The binder covers a largely helical surface on a HigA2-like helix-turn-helix domain-containing protein from Ottowia. Phenylalanine, leucine and isoleucine side chains lie there among charged residues, with loops alongside. The binder is an 83-residue helical miniprotein. All structures and binding effects described here are inferred by computation, not measured.

Target sequence: MTKASSQEAMLPTDNIFATFGFPPDEAEELLAEADRRIGEEIALKEKLAGAVTSWMTERQLTHESAASQLGVDLSVISKVVRQHLNEFSIGDLFSMAFRTGKRFAIALH

Starting binder: PSEEDKEEFLDLLIQFAGELRLAIKTNPELAKIYASISGSMNYEEFIEFLDSVIEAVPPNSQLAKVARRLKAKMEEMRRKLNQ

Folding the sequences together gives this model.
Amino acid sequence: MTKASSQEAMLPTDNIFATFGFPPDEAEELLAEADRRIGEEIALKEKLAGAVTSWMTERQLTHESAASQLGVDLSVISKVVRQHLNEFSIGDLFSMAFRTGKRFAIALH
Amino acid sequence: PSEEDKEEFLDLLIQFAGELRLAIKTNPELAKIYASISGSMNYEEFIEFLDSVIEAVPPNSQLAKVARRLKAKMEEMRRKLNQ
Repeated sequence: MTKASSQEAMLPTDNIFATFGFPPDEAEELLAEADRRIGEEIALKEKLAGAVTSWMTERQLTHESAASQLGVDLSVISKVVRQHLNEFSIGDLFSMAFRTGKRFAIALH
Repeated sequence: PSEEDKEEFLDLLIQFAGELRLAIKTNPELAKIYASISGSMNYEEFIEFLDSVIEAVPPNSQLAKVARRLKAKMEEMRRKLNQ
């Protein structure tokens, strides 16, 4: 029962750093670093989007009113509310959060 | 290629890997593209892979943006090695 001819272990070979030829230990470390970085980015985006949604809740704004006040398309507000943040950079979300006037934890004393 | 080029390439590759792993969880077409990789890729195969990823995701997504930057950096580095 040899498995070498017809199989690559599907999950062990899904490390893109291995496909670039990094040794297994380095490939695993690089993948872990990639996961850590994306986790930090997601957390920051969520914090910034949370500032926008908190502002909307506190002011009892509709999506339309929030979009008008922030000068963005209605679809942007819908995505922020639904936590569909992948299309936004940190800078996009920061600009929106900054325009609400709401304080967020990163920059204030 | 300079040491700065190599550092930027690795940084982009790390960012690309993270974005790709996140996107695969919710995009079956992208998961199929990734699953088709059977071993190490040469330069041309990796460029084709990046093109496939770009075509499979929204053009404004972070994954598409990083993939385009990674492709551009690879092409720049290839030109510097031109003989």

Each mutant is made from, and compared with, the working design, meaning the best binder so far.

## Mutant 1: R21K

In the binder's first helix, R21 rests against target L31 and forms a salt bridge with target D35. What happens with R21K, which keeps the positive charge?

Predicted affinity falls. The model cannot place this mutant reliably, so the reason is uncertain, but arginine's longer reach and broad charged tip may matter.

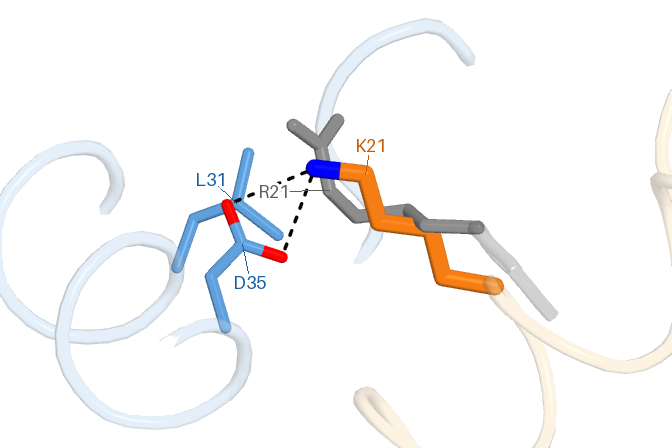
R21K beside target L31 and D35, with the old side chain gray, the new one orange and target residues blue. Dashes in these pictures mark polar contacts in a single prediction; the discussion ignores those that don't recur across predictions.

## Mutant 2: I14L

Binder I14, in the same helix, nestles among target F17, L30, E33, A34 and R37. How does I14L, which moves the side chain's branch point, fare?

It is predicted to be harmless but no better, so isoleucine stays. Leucine keeps all those neighbours except R37, and contacts appear elsewhere with target T13, F88 and S89. Similar size and hydrophobicity probably explain the tolerance.

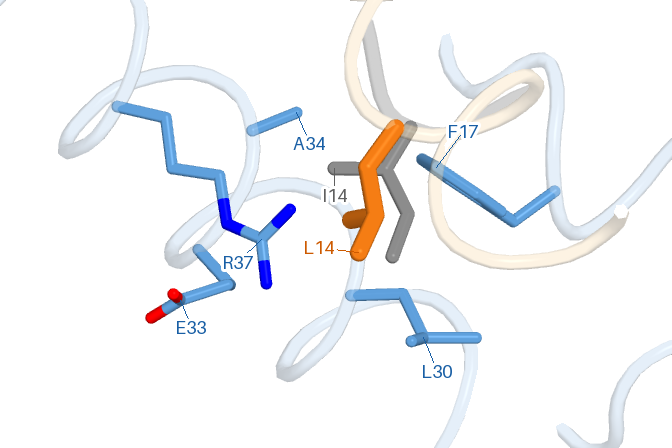
I14L among target F17, L30, E33, A34 and R37.

## Mutant 3: E19R

Also in the first helix, binder E19 touches target I38 and lies near the negative target E41. What does reversing its charge with E19R do?

The mutant is a better predicted binder and becomes the working design. Arginine still touches I38 and now forms a salt bridge with E41, so a repulsion has probably become an attraction.

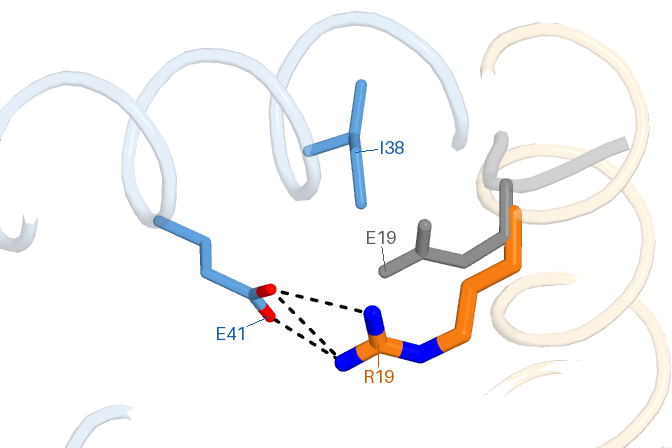
E19R with target I38 and E41.

## Mutant 4: A17R

The binder's small A17, in the first helix, sits against target F17. What follows when A17R puts a long, charged side chain there?

The mutant scores below the working design. It binds in a different modelled pose, with the arginine against target M10 and L11 and paired with target D35. The original spot probably cannot house so large and polar a group.

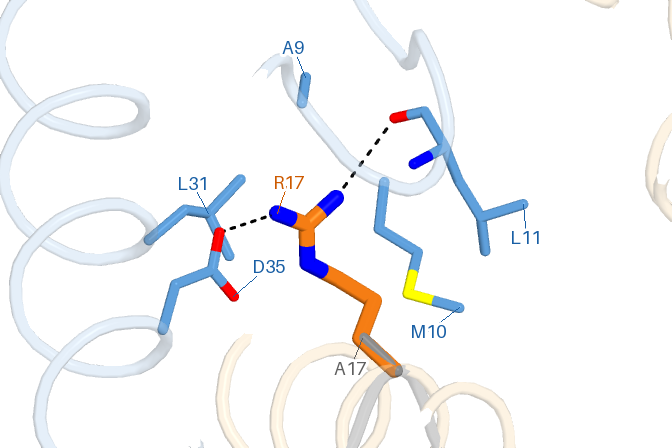
A17R near target M10, L11 and D35, with the old binder laid onto the new pose.

## Mutant 5: I14F

Binder I14 fits into the patch around target F17, L30 and A34. How does the aromatic ring of I14F suit this site?

By the model, this mutant is far less likely to bind, and no dependable pose emerges. Since leucine is tolerated, the likely trouble is the ring's bulk and rigid shape.

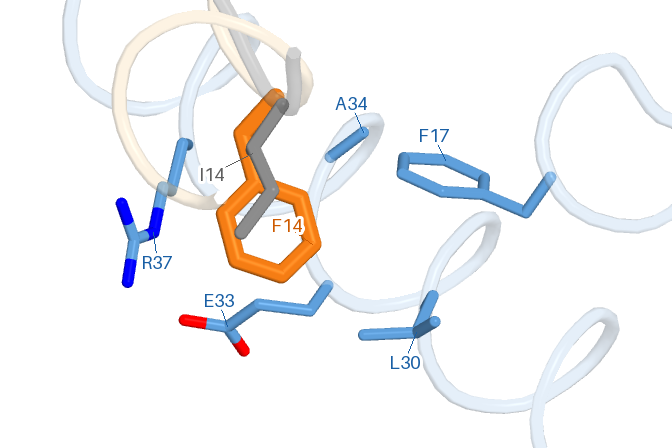
I14F with target F17, L30, E33, A34 and R37.

## Mutant 6: S40N

In a binder loop, S40 only grazes target A18 and T19. Does the larger polar side chain of S40N change anything?

Predicted affinity holds about level, and serine stays. Asparagine brushes the same residues just as lightly, suggesting that neither side chain contributes much.

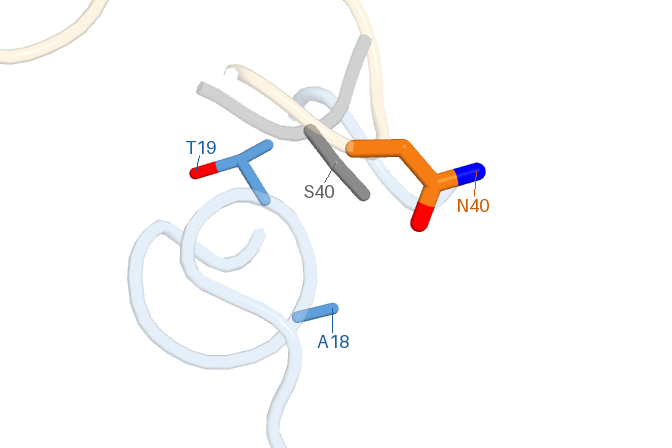
S40N beside target A18 and T19.

## Mutant 7: F9S

Binder F9, early in the first helix, leans on target F20. What is the effect of removing its ring with F9S?

The mutation is predicted to be harmless, though it is not adopted. Serine makes no lasting contact with the target, so this ring contact appears dispensable.

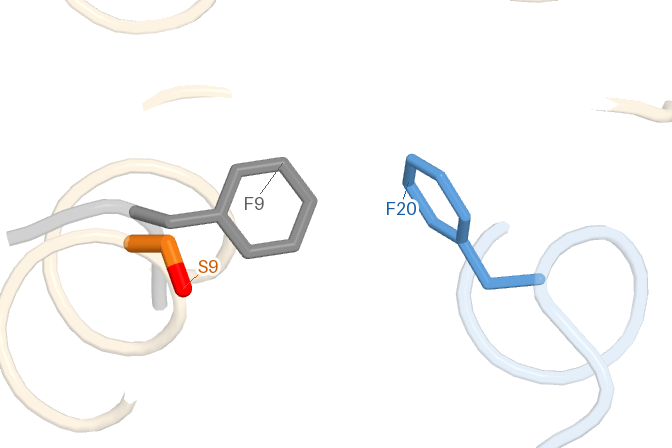
F9S with target F20.

## Mutant 8: S61D

Binder S61, in the loop before the fourth helix, has no regular partner on the target. What comes of adding a negative charge with S61D?

Predicted affinity rises, and the mutation is carried forward. Aspartate only skims target N86 and E87, but binder Q62 gains a backbone-to-backbone hydrogen bond with N86. Binder N60 and M41 also meet target E87 and T19, respectively. The benefit may be indirect, through the shape of the loop.

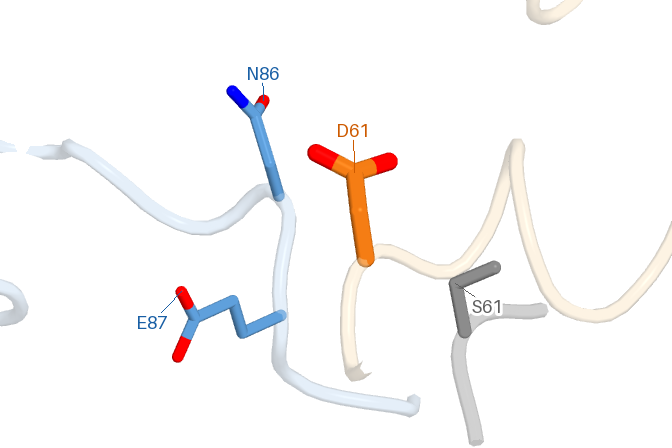
S61D near target N86 and E87.

## Mutant 9: D61E

Binder D61 makes only glancing contact with target N86 and E87. How does D61E, with the same charge and one more carbon, compare?

It scores about even with the working design, which keeps aspartate. Glutamate reaches far enough to rest on N86, without clear gain. Charge may count for more than length here.

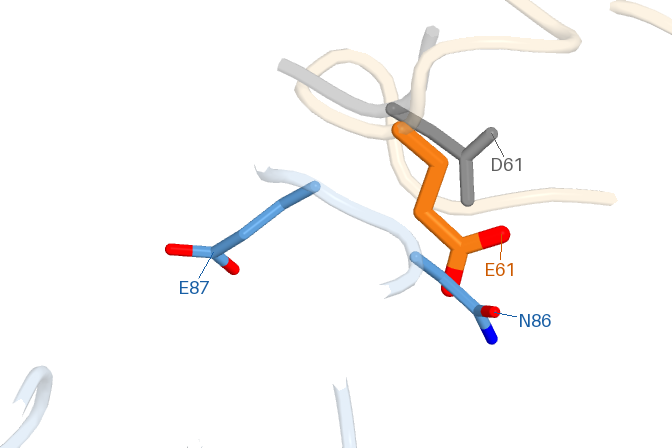
D61E beside target N86 and E87.

## Mutant 10: D61T

What if D61T replaces that same aspartate, at the fringe of target N86 and E87, with a neutral, branched residue?

The result is a poorer predicted binder. Threonine has no stable target contact, and binder N60 and M41 lose their packing against target E87 and T19, although binder L10 picks up target F22. This fits a loop that prefers an acidic residue.

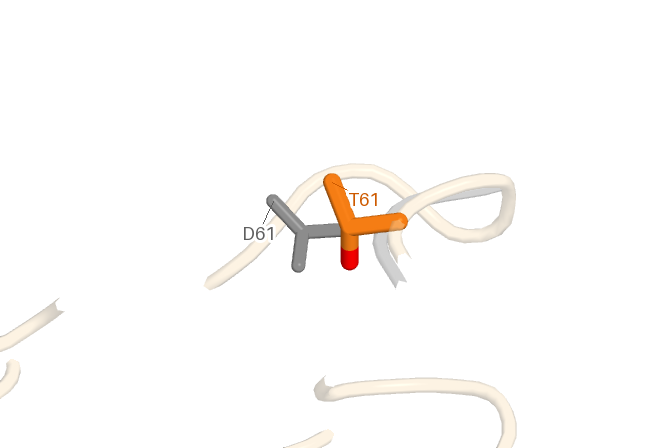
D61T, with the old binder laid onto the new pose and no target residue close enough to draw.

## Mutant 11: Q62K

Binder Q62, in the fourth helix, lies against target F88 and S89 while its backbone hydrogen-bonds to that of target N86. How does a positive charge from Q62K play out?

It is predicted to be harmful. Lysine holds none of those contacts, and binder F16 also parts from target I16. Glutamine's neutral amide may suit this loop better, perhaps because target K45 is nearby.

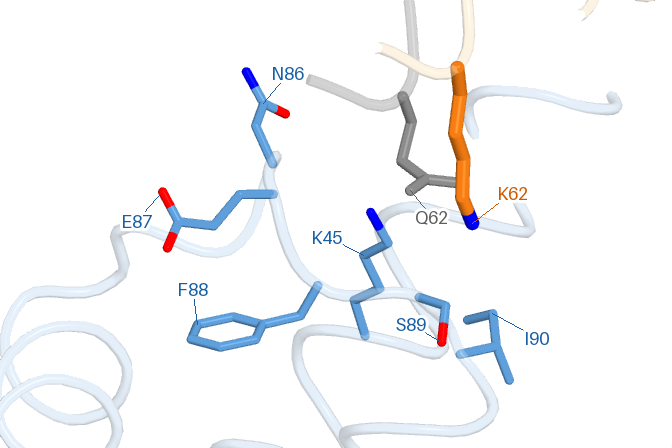
Q62K with target K45, N86, F88 and S89.

## Mutant 12: F46K

In the third helix, binder F46 presses against target I16 and F20. What happens when F46K exchanges its ring for a flexible, charged chain?

The mutant scores above the working design and takes its place. Lysine still lies against F20 and adds a hydrogen bond to its backbone. Binder M41 and M74 also settle on F20, while binder F9 leaves it and binder F16 leaves I16. Lysine probably serves twice, packing with its carbon chain and bonding with its amine, though the shifts around it may contribute.

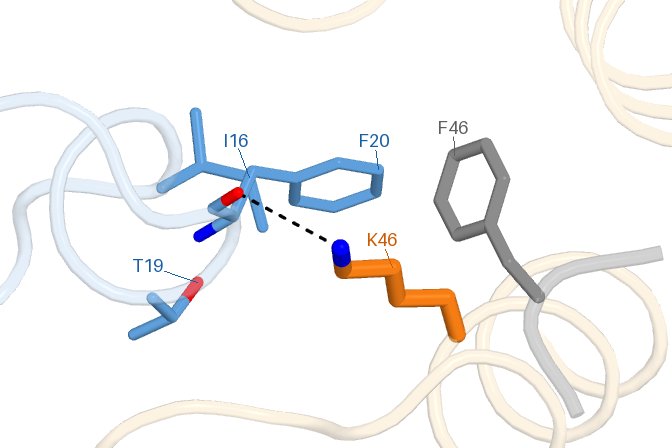
F46K with target I16, T19 and F20.

## Mutant 13: I37L

Binder I37, in a loop, contacts target T19. Does reshaping it with I37L matter?

Predicted binding is essentially unchanged, and isoleucine remains. Leucine meets target I16 instead, apparently trading one contact for another of similar worth.

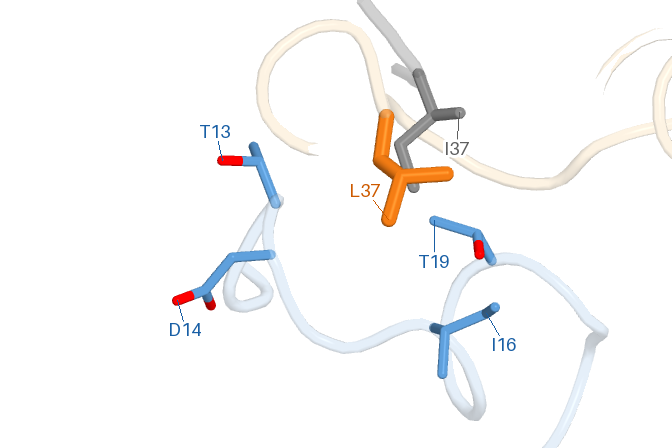
I37L near target T13, D14, I16 and T19.

## Mutant 14: Y34Q

In the second helix, binder Y34 rests on target D14 and hydrogen-bonds to its backbone. What does the slimmer, polar side chain of Y34Q do?

The model finds it about as likely to bind, so tyrosine is retained. Glutamine preserves the hydrogen bond without the packing, which suggests that the ring is not essential.

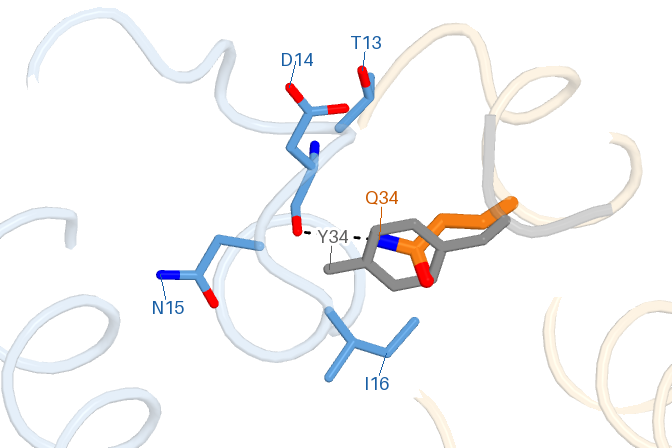
Y34Q with target T13, D14, N15 and I16.

## Mutant 15: Q62P

Binder Q62 still bonds to the backbone of target N86 and touches target F88 and S89. How does Q62P, which constrains the binder's backbone, fare?

Predicted affinity drops. Proline keeps only a faint contact with N86. It lacks both a backbone NH and glutamine's reach, either of which could explain the loss.

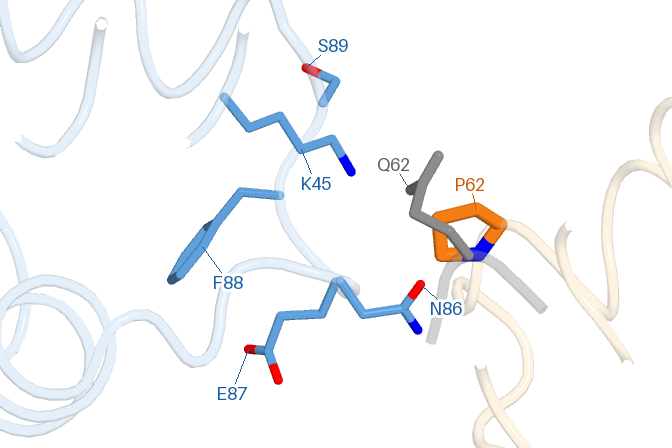
Q62P beside target N86, E87, F88 and S89.

## Mutant 16: D61S

Binder D61 still just brushes target N86 and E87. With F46K now present, what does restoring serine through D61S do?

This mutant is a poorer predicted binder, so aspartate stays. Serine finds no steady partner, and binder Q62 loses its hold on target N86, F88 and S89. An acidic residue seems to help position its neighbour, though the contacts do not show how.

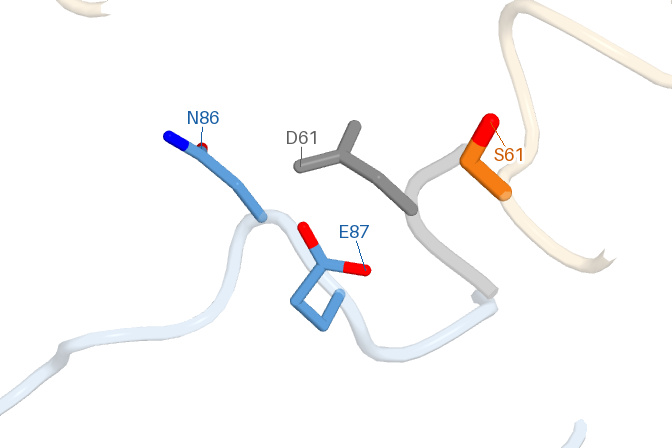
D61S near target N86 and E87.

## The resulting design

The best design carries E19R, F46K and S61D. It is a far better predicted binder than the starting one, with a confidently modelled interface.

Final binder: PSEEDKEEFLDLLIQFAGRLRLAIKTNPELAKIYASISGSMNYEEKIEFLDSVIEAVPPNDQLAKVARRLKAKMEEMRRKLNQ

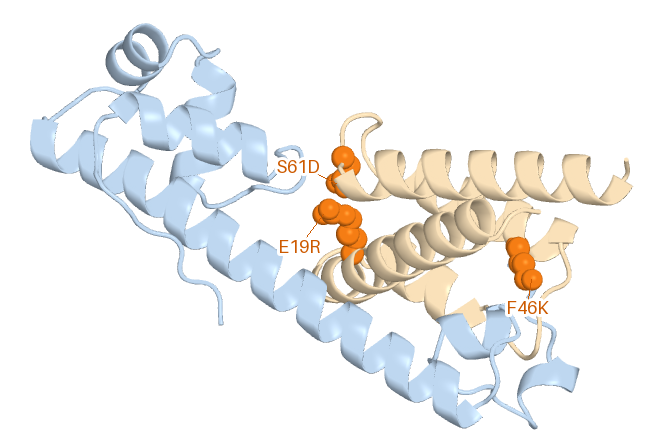
The final complex, with the target pale blue, the binder pale orange and side chains that differ from the start as orange spheres.

## What this target wants

The predictions favor a first helix whose L10, L13, I14, A17 and L22 cover a hydrophobic stretch including target F17, F20, F22, L30 and I42. Binder position 14 suits isoleucine or leucine, and position 17 probably needs to stay small. Complementary charges flank this face, with binder D11, R19 and R21 pairing with target R37, E41 and D35, respectively.

Elsewhere, the modelled interface uses hydrogen bonds to the target's backbone, from binder Y34, M41, K46 and Q62 to target D14, T19, F20 and N86, in that order. On the binder, the predictions favor lysine at 46, aspartate or glutamate at 61 and glutamine at 62, while positions 9, 34, 37 and 40 tolerate the substitutions tried. They argue against phenylalanine at 14, arginine at 17, glutamate at 19, lysine at 21, serine or threonine at 61, and lysine or proline at 62.